The target was a bacterial CdiA-CT RNase A domain-containing protein from an Acidobacteriota bacterium.

Target sequence: MWRRPLRAARATSRLGLVVIALVATLGGCAEPPVYPAPAGAPAPHDLARDEALGGHTLARHVGRTEAELRARLTRERSLAAASTFSDRATAEQAVALALTAHHARIERWRRRGPHRPNLTLDQRAPSGVQWGTTLRRGDRRPRPASSARVVLRARGDGFYVLTAYPTEGS

Starting minibinder sequence: MAMGRLSRRGRRAVRRASRRLSPRRRRQFRALLRRARRLDRRGASFPEREAIFNEIQDLAHDNGLIKELNPFLLDISLY

Predicted complex (target, then binder):
Amino acid sequence: MWRRPLRAARATSRLGLVVIALVATLGGCAEPPVYPAPAGAPAPHDLARDEALGGHTLARHVGRTEAELRARLTRERSLAAASTFSDRATAEQAVALALTAHHARIERWRRRGPHRPNLTLDQRAPSGVQWGTTLRRGDRRPRPASSARVVLRARGDGFYVLTAYPTEGS
Amino acid sequence: MAMGRLSRRGRRAVRRASRRLSPRRRRQFRALLRRARRLDRRGASFPEREAIFNEIQDLAHDNGLIKELNPFLLDISLY
């Protein structure tokens, strides 16, 4: 679930004039996105590349059901919350935004050499956008999550996304 | 607890990776696994558990075993 506000941009929603044009099914074969990327947004980050390097975003934090989040809390007694991005496109957009927004910090961290510790980035979604859900231990239902944590791990002079998951914003 | 509840795929991944390591690297890997189990049983701090996860992942990278170990790494992931 993503971006339930108010502006106009759903197949039936509040970005009406533009959305009417977007409802036309030109491709026919393509799975429609839950939300189109905002204008000027960075290109989505390919999380499958990170997964090949040992990242776990897609396997752990994308498209997980409420039952799967609950099962994780049952299995991992010390875990305070389990969370999921709504889908892969949402996760890749969230990560792309975080990497772009924190570019200077990432570059300073990269220059520290190949043995640098993991870098944790916290990124808010754009106003009115929900990136996923979080199930806290003890809660009956998942809560909306409109932020994300992205963890980078060094690999040589570069890095890969070790994990990313939605978090509750303040 | 992650170390005490590995999946079948995770246990298989550990066995396969162990067979592909040299005897010296296999001893190093087993020592890392023992340390991870101790830290997990003690409820060690997040930084301590993150450090041991990173060491295991480094060993996998250094030996070309990320793909083989990935099911295990997922089982013990902290996030």

All structures were models of the target-binder complex, and all binding outcomes were predicted from them rather than measured.

The first candidate changed the binder's Phe53 to Leu, Gln57 to Glu and Asn70 to Arg. On the target, Phe53 had packed against Leu162, Gln57 had hydrogen-bonded to Arg153, Tyr160 and the Gly54 backbone, and Asn70 had grazed Gly54. The set was predicted to be harmless. Glu57 and Arg70 formed salt bridges with the target's Arg153 and Glu51, respectively, perhaps offsetting the lost Leu162 and Gly54 contacts. The starting design remained the current lead.

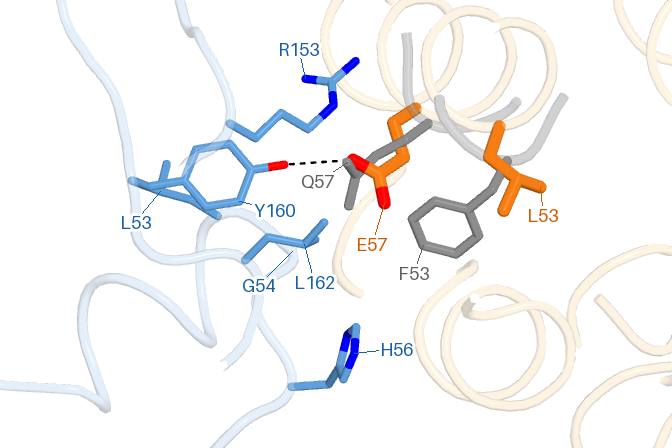
Gln57 to Glu and Phe53 to Leu, with old side chains in gray, new ones in orange, and target residues including Arg153, Tyr160 and Leu162 in blue. In every panel, a dashed line is a polar contact in that particular model; the discussion ignores those that don't recur across predictions.

Next came Met1 to Val and Leu74 to Phe. Met1 had brushed the target's Glu76, while Leu74, in helix 4, had rested on its His56 and Ala59 and made a backbone hydrogen bond to its Arg60. Predicted binding was about the same, and neither change was kept. Val1 made no lasting contact, but Phe74 preserved leucine's interactions and also packed on Arg60, suggesting room for a larger hydrophobic group.

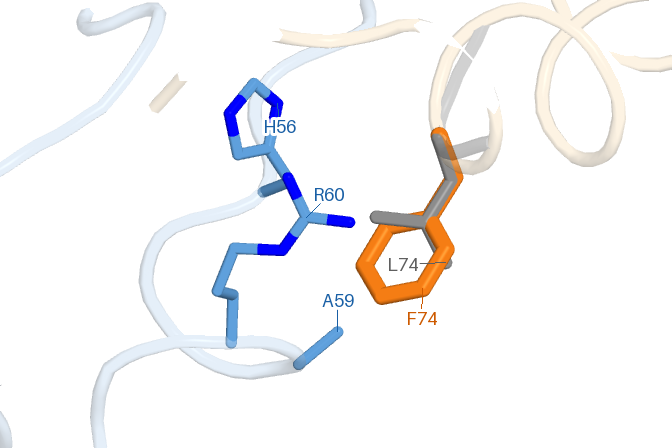
Leu74 to Phe beside the target's His56, Ala59 and Arg60, with the old binder overlaid on the new pose.

Phe53 to Leu was then paired with Leu78 to Asp, replacing the ring on the target's Leu162 and a tail residue that skimmed its Arg72. This candidate underperformed in silico and was dropped. Leu53 lost its hold on the target, and Asp78 formed no salt bridge with Arg72. Small contact gains at the binder's Gln57 and Ser77 left the decline unexplained.

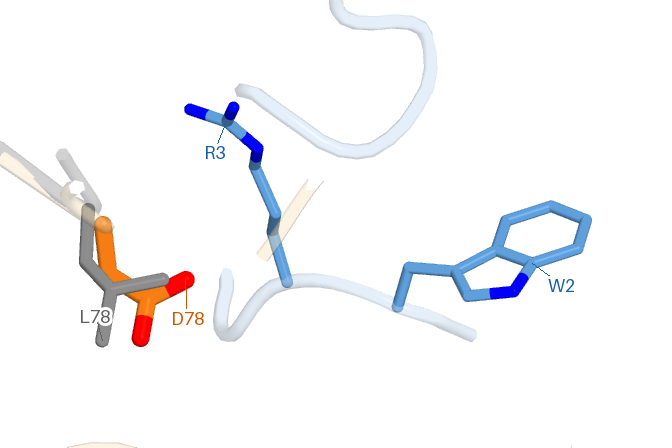
Leu78 to Asp, with the target's Trp2 and Arg3.

Another candidate carried only Phe53 to Leu, the helix 3 change opposite the target's Leu162. It was predicted to be harmless but was not adopted. Leu53 again made no steady contact, so the ring appeared dispensable, and Asp78 became the likelier cause of the preceding decline.

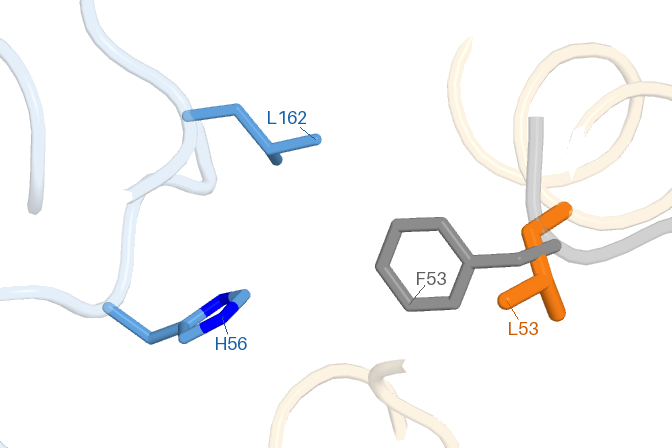
Phe53 to Leu near the target's His56 and Leu162.

Met1 to Ser, Leu74 to Val and Ser77 to Asp were tried together. On the target, Met1 had lightly touched Glu76, Leu74 had packed on His56 and Ala59, and Ser77 had grazed His56, Arg60, Arg72 and Glu76. The combination was predicted to diminish binding and was discarded. No reliable pose emerged. Valine may have been too short to replace leucine, though the other changes could also have been responsible.

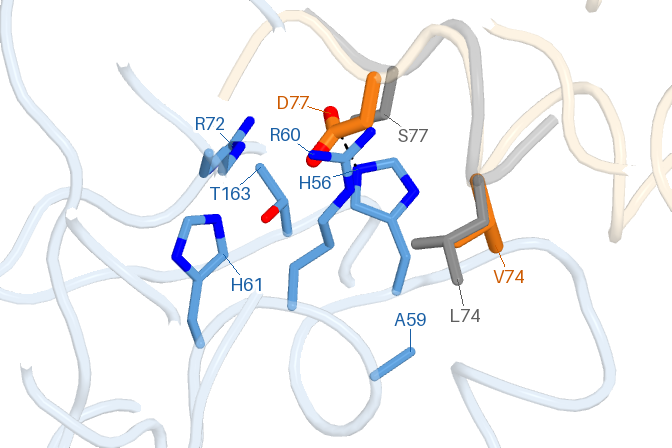
Ser77 to Asp and Leu74 to Val, with target residues including His56, Ala59, Arg60 and Arg72.

The following candidate combined Met1 to Glu, Asn54 to Gln and Leu74 to Asn. Besides the positions facing the target's Glu76 and its His56-Ala59 patch, this altered an asparagine that had packed on and hydrogen-bonded to its Arg153. It was predicted to bind far worse and was set aside. The binder could not be placed with confidence. Poorer packing by polar Asn74 or a poor fit for the longer Gln54 might have contributed.

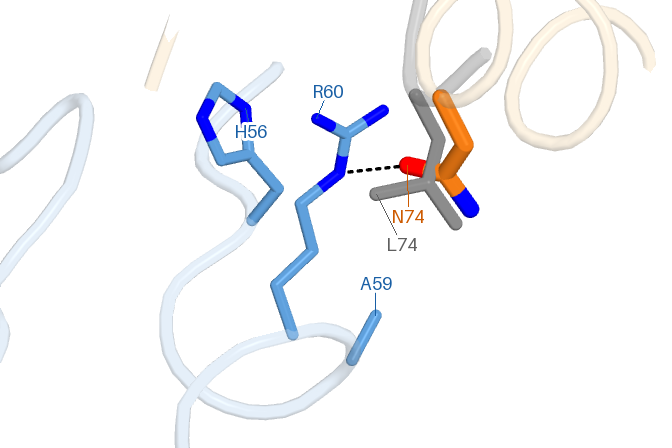
Leu74 to Asn beside the target's His56, Ala59 and Arg60.

Leu73 to Ala came with Tyr79 to Val. Leu73 had made no regular target contact, whereas the C-terminal Tyr79 had packed on the target's Val151, Thr163 and Tyr165 and made backbone hydrogen bonds to its Arg60, His61 and Arg72. The pair was predicted to be very harmful and was not retained. The resulting pose was uncertain. Losing an aromatic anchor seemed the likeliest cause, although Ala73 might have disturbed the binder itself.

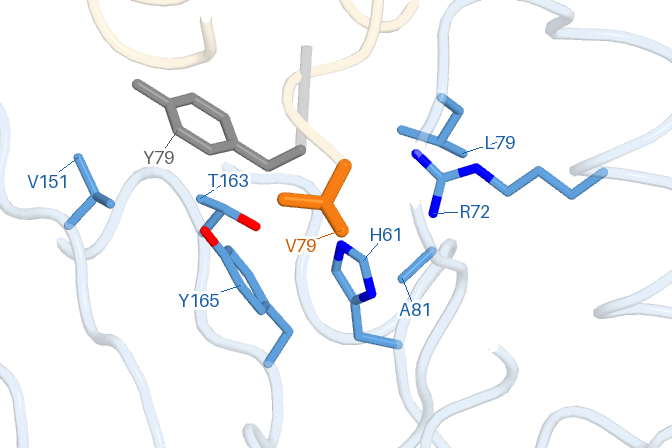
Tyr79 to Val among target residues including His61, Arg72, Val151, Thr163 and Tyr165.

Asp58 to Tyr, Leu74 to Gln and Leu78 to Met followed. On the target, Asp58 had formed a salt bridge with Arg153, Leu74 had covered His56 and Ala59, and Leu78 had just reached Arg72. This candidate underperformed badly in silico, leaving the current lead in place. It gave no dependable pose. Removing a charge partner and making position 74 polar were both plausible costs, but they could not be separated.

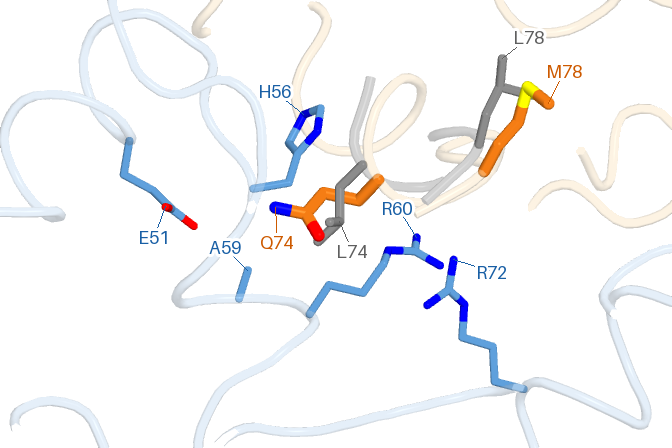
Leu74 to Gln and Leu78 to Met, with target residues including His56, Ala59, Arg60 and Arg72.

Leu78 to Pro was tested alone, at the tail position that had only grazed the target's Arg72. It was predicted to boost binding greatly and became the current lead. Pro78 had no steady target contact, yet the binder gained hydrogen bonds from Asn70 to the Glu51 backbone, from the Ser77 backbone to Arg60, and from Tyr79 to Asn118. Proline restricts backbone rotation, so it probably held the tail in a shape that suited its neighbors.

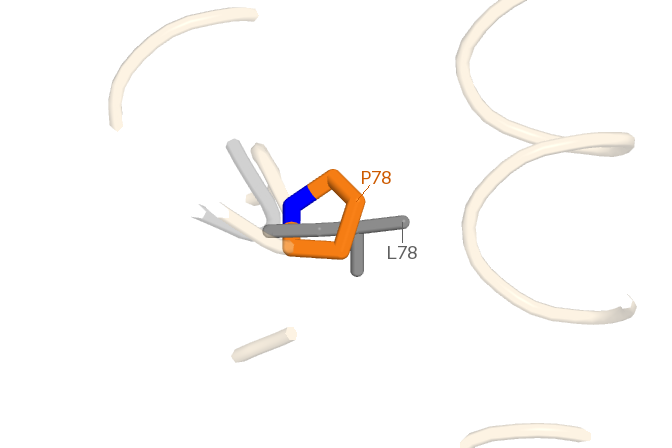
Leu78 to Pro, with no target residue close enough to be drawn.

Ile66 to Pro then replaced a helix 4 side chain that had packed against the target's Leu53. The change was predicted to be harmful and was dropped. Pro66 scarcely reached Leu53, although the binder's Gln57, His61 and Asn70 gained packing elsewhere. The weakened hydrophobic contact, or strain from proline in the helix, likely outweighed those gains.

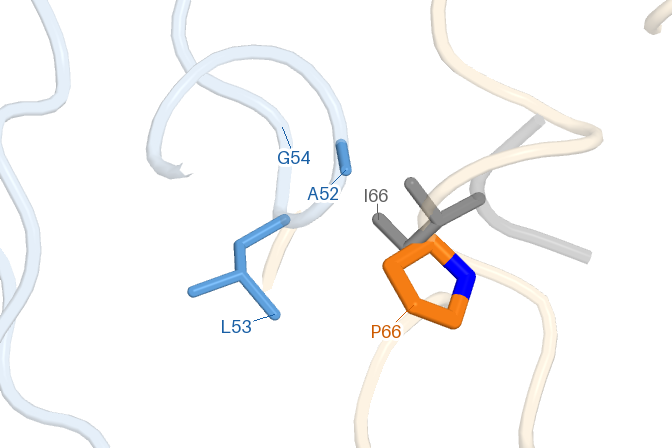
Ile66 to Pro beside the target's Ala52, Leu53 and Gly54.

Asn54 to Asp put a charge on a helix 3 residue that had hydrogen-bonded to the target's Asn118 and Arg153. Predicted binding hardly moved, and the current lead stood. Asp54 gained a salt bridge with Arg153 but lost the bond to Asn118, apparently an even trade.

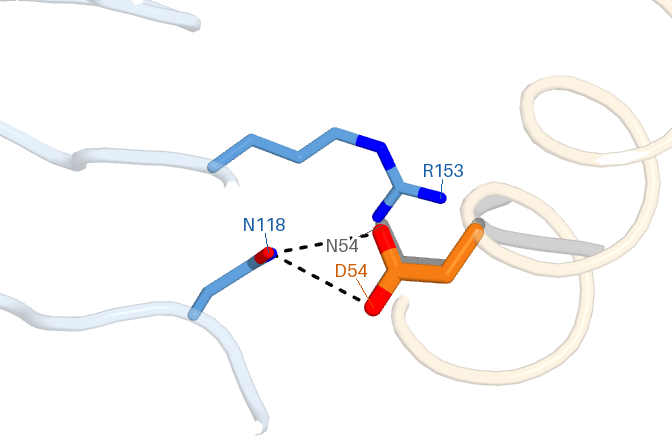
Asn54 to Asp with the target's Asn118 and Arg153.

Arg12 to Ala shortened a helix 1 residue with no sustained target contact. It was predicted to be harmless and was not carried forward. Ala12 also made no lasting contact, consistent with a position outside the interface.

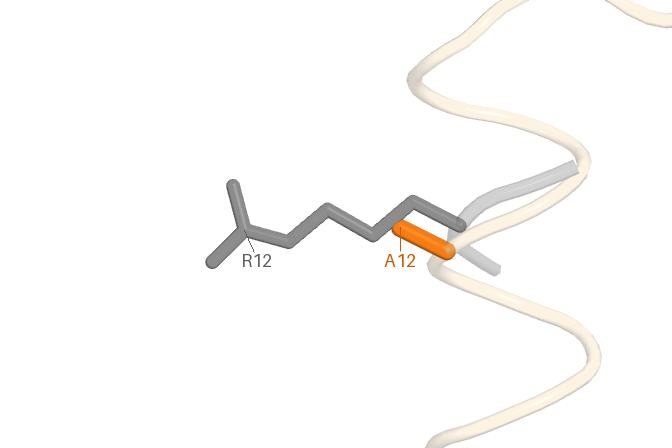
Arg12 to Ala, with no target residue near enough to be shown.

Asn54 to Asp returned alongside Gln57 to Met. On the target, Asn54 had hydrogen-bonded to Asn118 and Arg153, and Gln57 to Arg153, Tyr160 and the Gly54 backbone. The pair outperformed the current lead in silico and replaced it. Asp54 formed its salt bridge while keeping the Asn118 bond, and Met57 packed on Gly54 and Arg153, though the binder's Asn70 and Leu74 lost some contact. Since Asp54 alone had been neutral, methionine's flexible, nonpolar side chain probably supplied the gain, perhaps in concert with the aspartate.

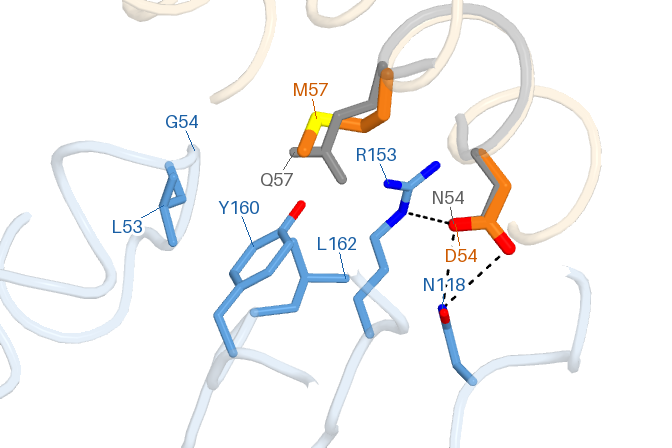
Gln57 to Met and Asn54 to Asp, with target residues including Gly54, Asn118, Arg153 and Tyr160.

The next candidate carried Arg49 to Thr, Asp58 to Tyr and Ile66 to Val. The old residues had, respectively, brushed the target's Ser78, formed a salt bridge with its Arg153 and packed on its Leu53. Binding was predicted to be much worse, and the changes were discarded. Thr49 lost touch with the target, Tyr58 only grazed His115 and Arg153, and Val66 sat loosely by Leu53. The missing salt bridge was a leading suspect, as Tyr58 had also appeared in an earlier steep decline, though never alone.

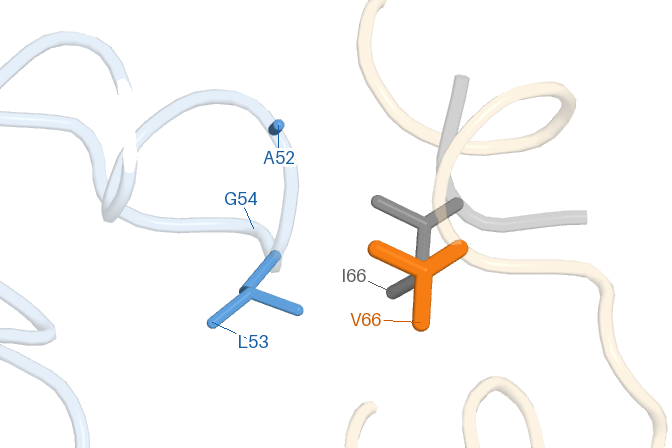
Ile66 to Val near the target's Ala52, Leu53 and Gly54.

Arg49 to Phe and Glu50 to Leu replaced charged helix 3 residues. Arg49 had skimmed the target's Ser78, and Glu50 had no steady contact in the current lead. The pair was predicted to diminish binding and was not kept. Phe49 found no partner, Leu50 only brushed the target's Asn118, and the binder lost hydrogen bonds from Asp54 to Asn118 and from the Met1 backbone to Glu76. Hydrophobic groups seemed poorly suited to this polar edge.

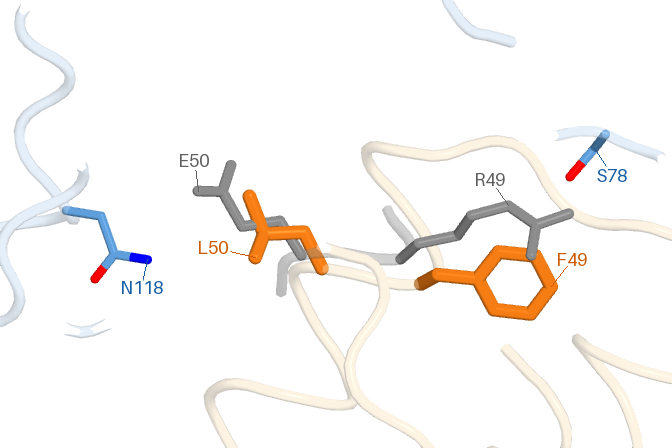
Arg49 to Phe and Glu50 to Leu, with the target's Ser78 and Asn118.

Leu6 to Gln was combined with Phe53 to Leu and Ile66 to Val. Leu6, in a loop, had made no steady target contact, while Phe53 had packed on the target's His56 and Leu162, and Ile66 on its Leu53. This candidate was predicted to bind better and became the current lead. Gln6 and Leu53 made no lasting target contacts, but Val66 still packed on the target's Leu53. Met57 now reached Leu162, Asn70 regained its bond to Glu51, and Leu74 packed on Arg60 again, while the Met1 and Asp54 bonds to Glu76 and Asn118 disappeared. The smaller side chains may have let the helices settle differently, but no single change could be credited.

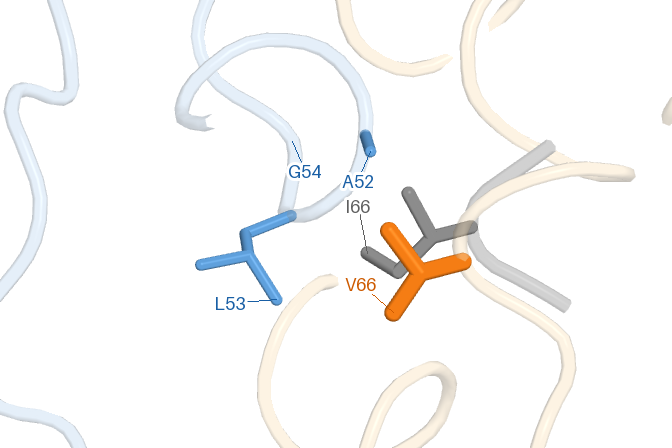
Ile66 to Val against the target's Ala52, Leu53 and Gly54.

That candidate was the best overall, with a confidently modeled interface and far better predicted binding than the start. It carried Leu6 to Gln, Phe53 to Leu, Asn54 to Asp, Gln57 to Met, Ile66 to Val and Leu78 to Pro.

Final sequence: MAMGRQSRRGRRAVRRASRRLSPRRRRQFRALLRRARRLDRRGASFPEREAILDEIMDLAHDNGLVKELNPFLLDISPY

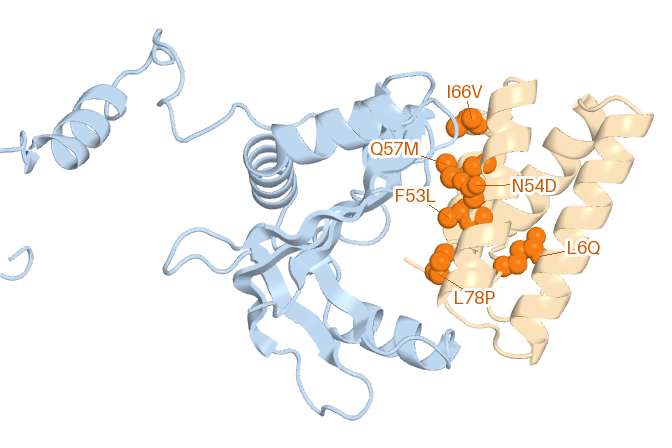
The whole final complex, with the target in pale blue, the binder in pale orange and side chains that differed from the start as orange spheres.

Overall, the predictions favored an interface carried by the binder's helix 3, helix 4 and tail. Around the target's Arg153, they favored Asp58 and Asp54 as charge partners, with Met57 packing across Gly54, Arg153, Tyr160 and Leu162. The target's Leu53 suited His61 and a branched hydrophobic residue, Ile or Val, at binder position 66, while its His56-Ala59-Arg60 patch suited Leu or Phe at 74. The clearest gain came from Pro78, next to Tyr79, whose ring lay on the target's Val151, Leu162 and Thr163. Further polar contacts joined the binder's Arg5, Glu50, Asn70 and Ser77 to the target's Glu76, Asn118, Glu51 and His56, respectively. The predictions disfavored Pro at binder position 66 and probably Asp at 78. On evidence from combined changes only, they also argued against small or polar residues at 74, hydrophobic residues at both 49 and 50, and giving up Asp58 or the Tyr79 ring.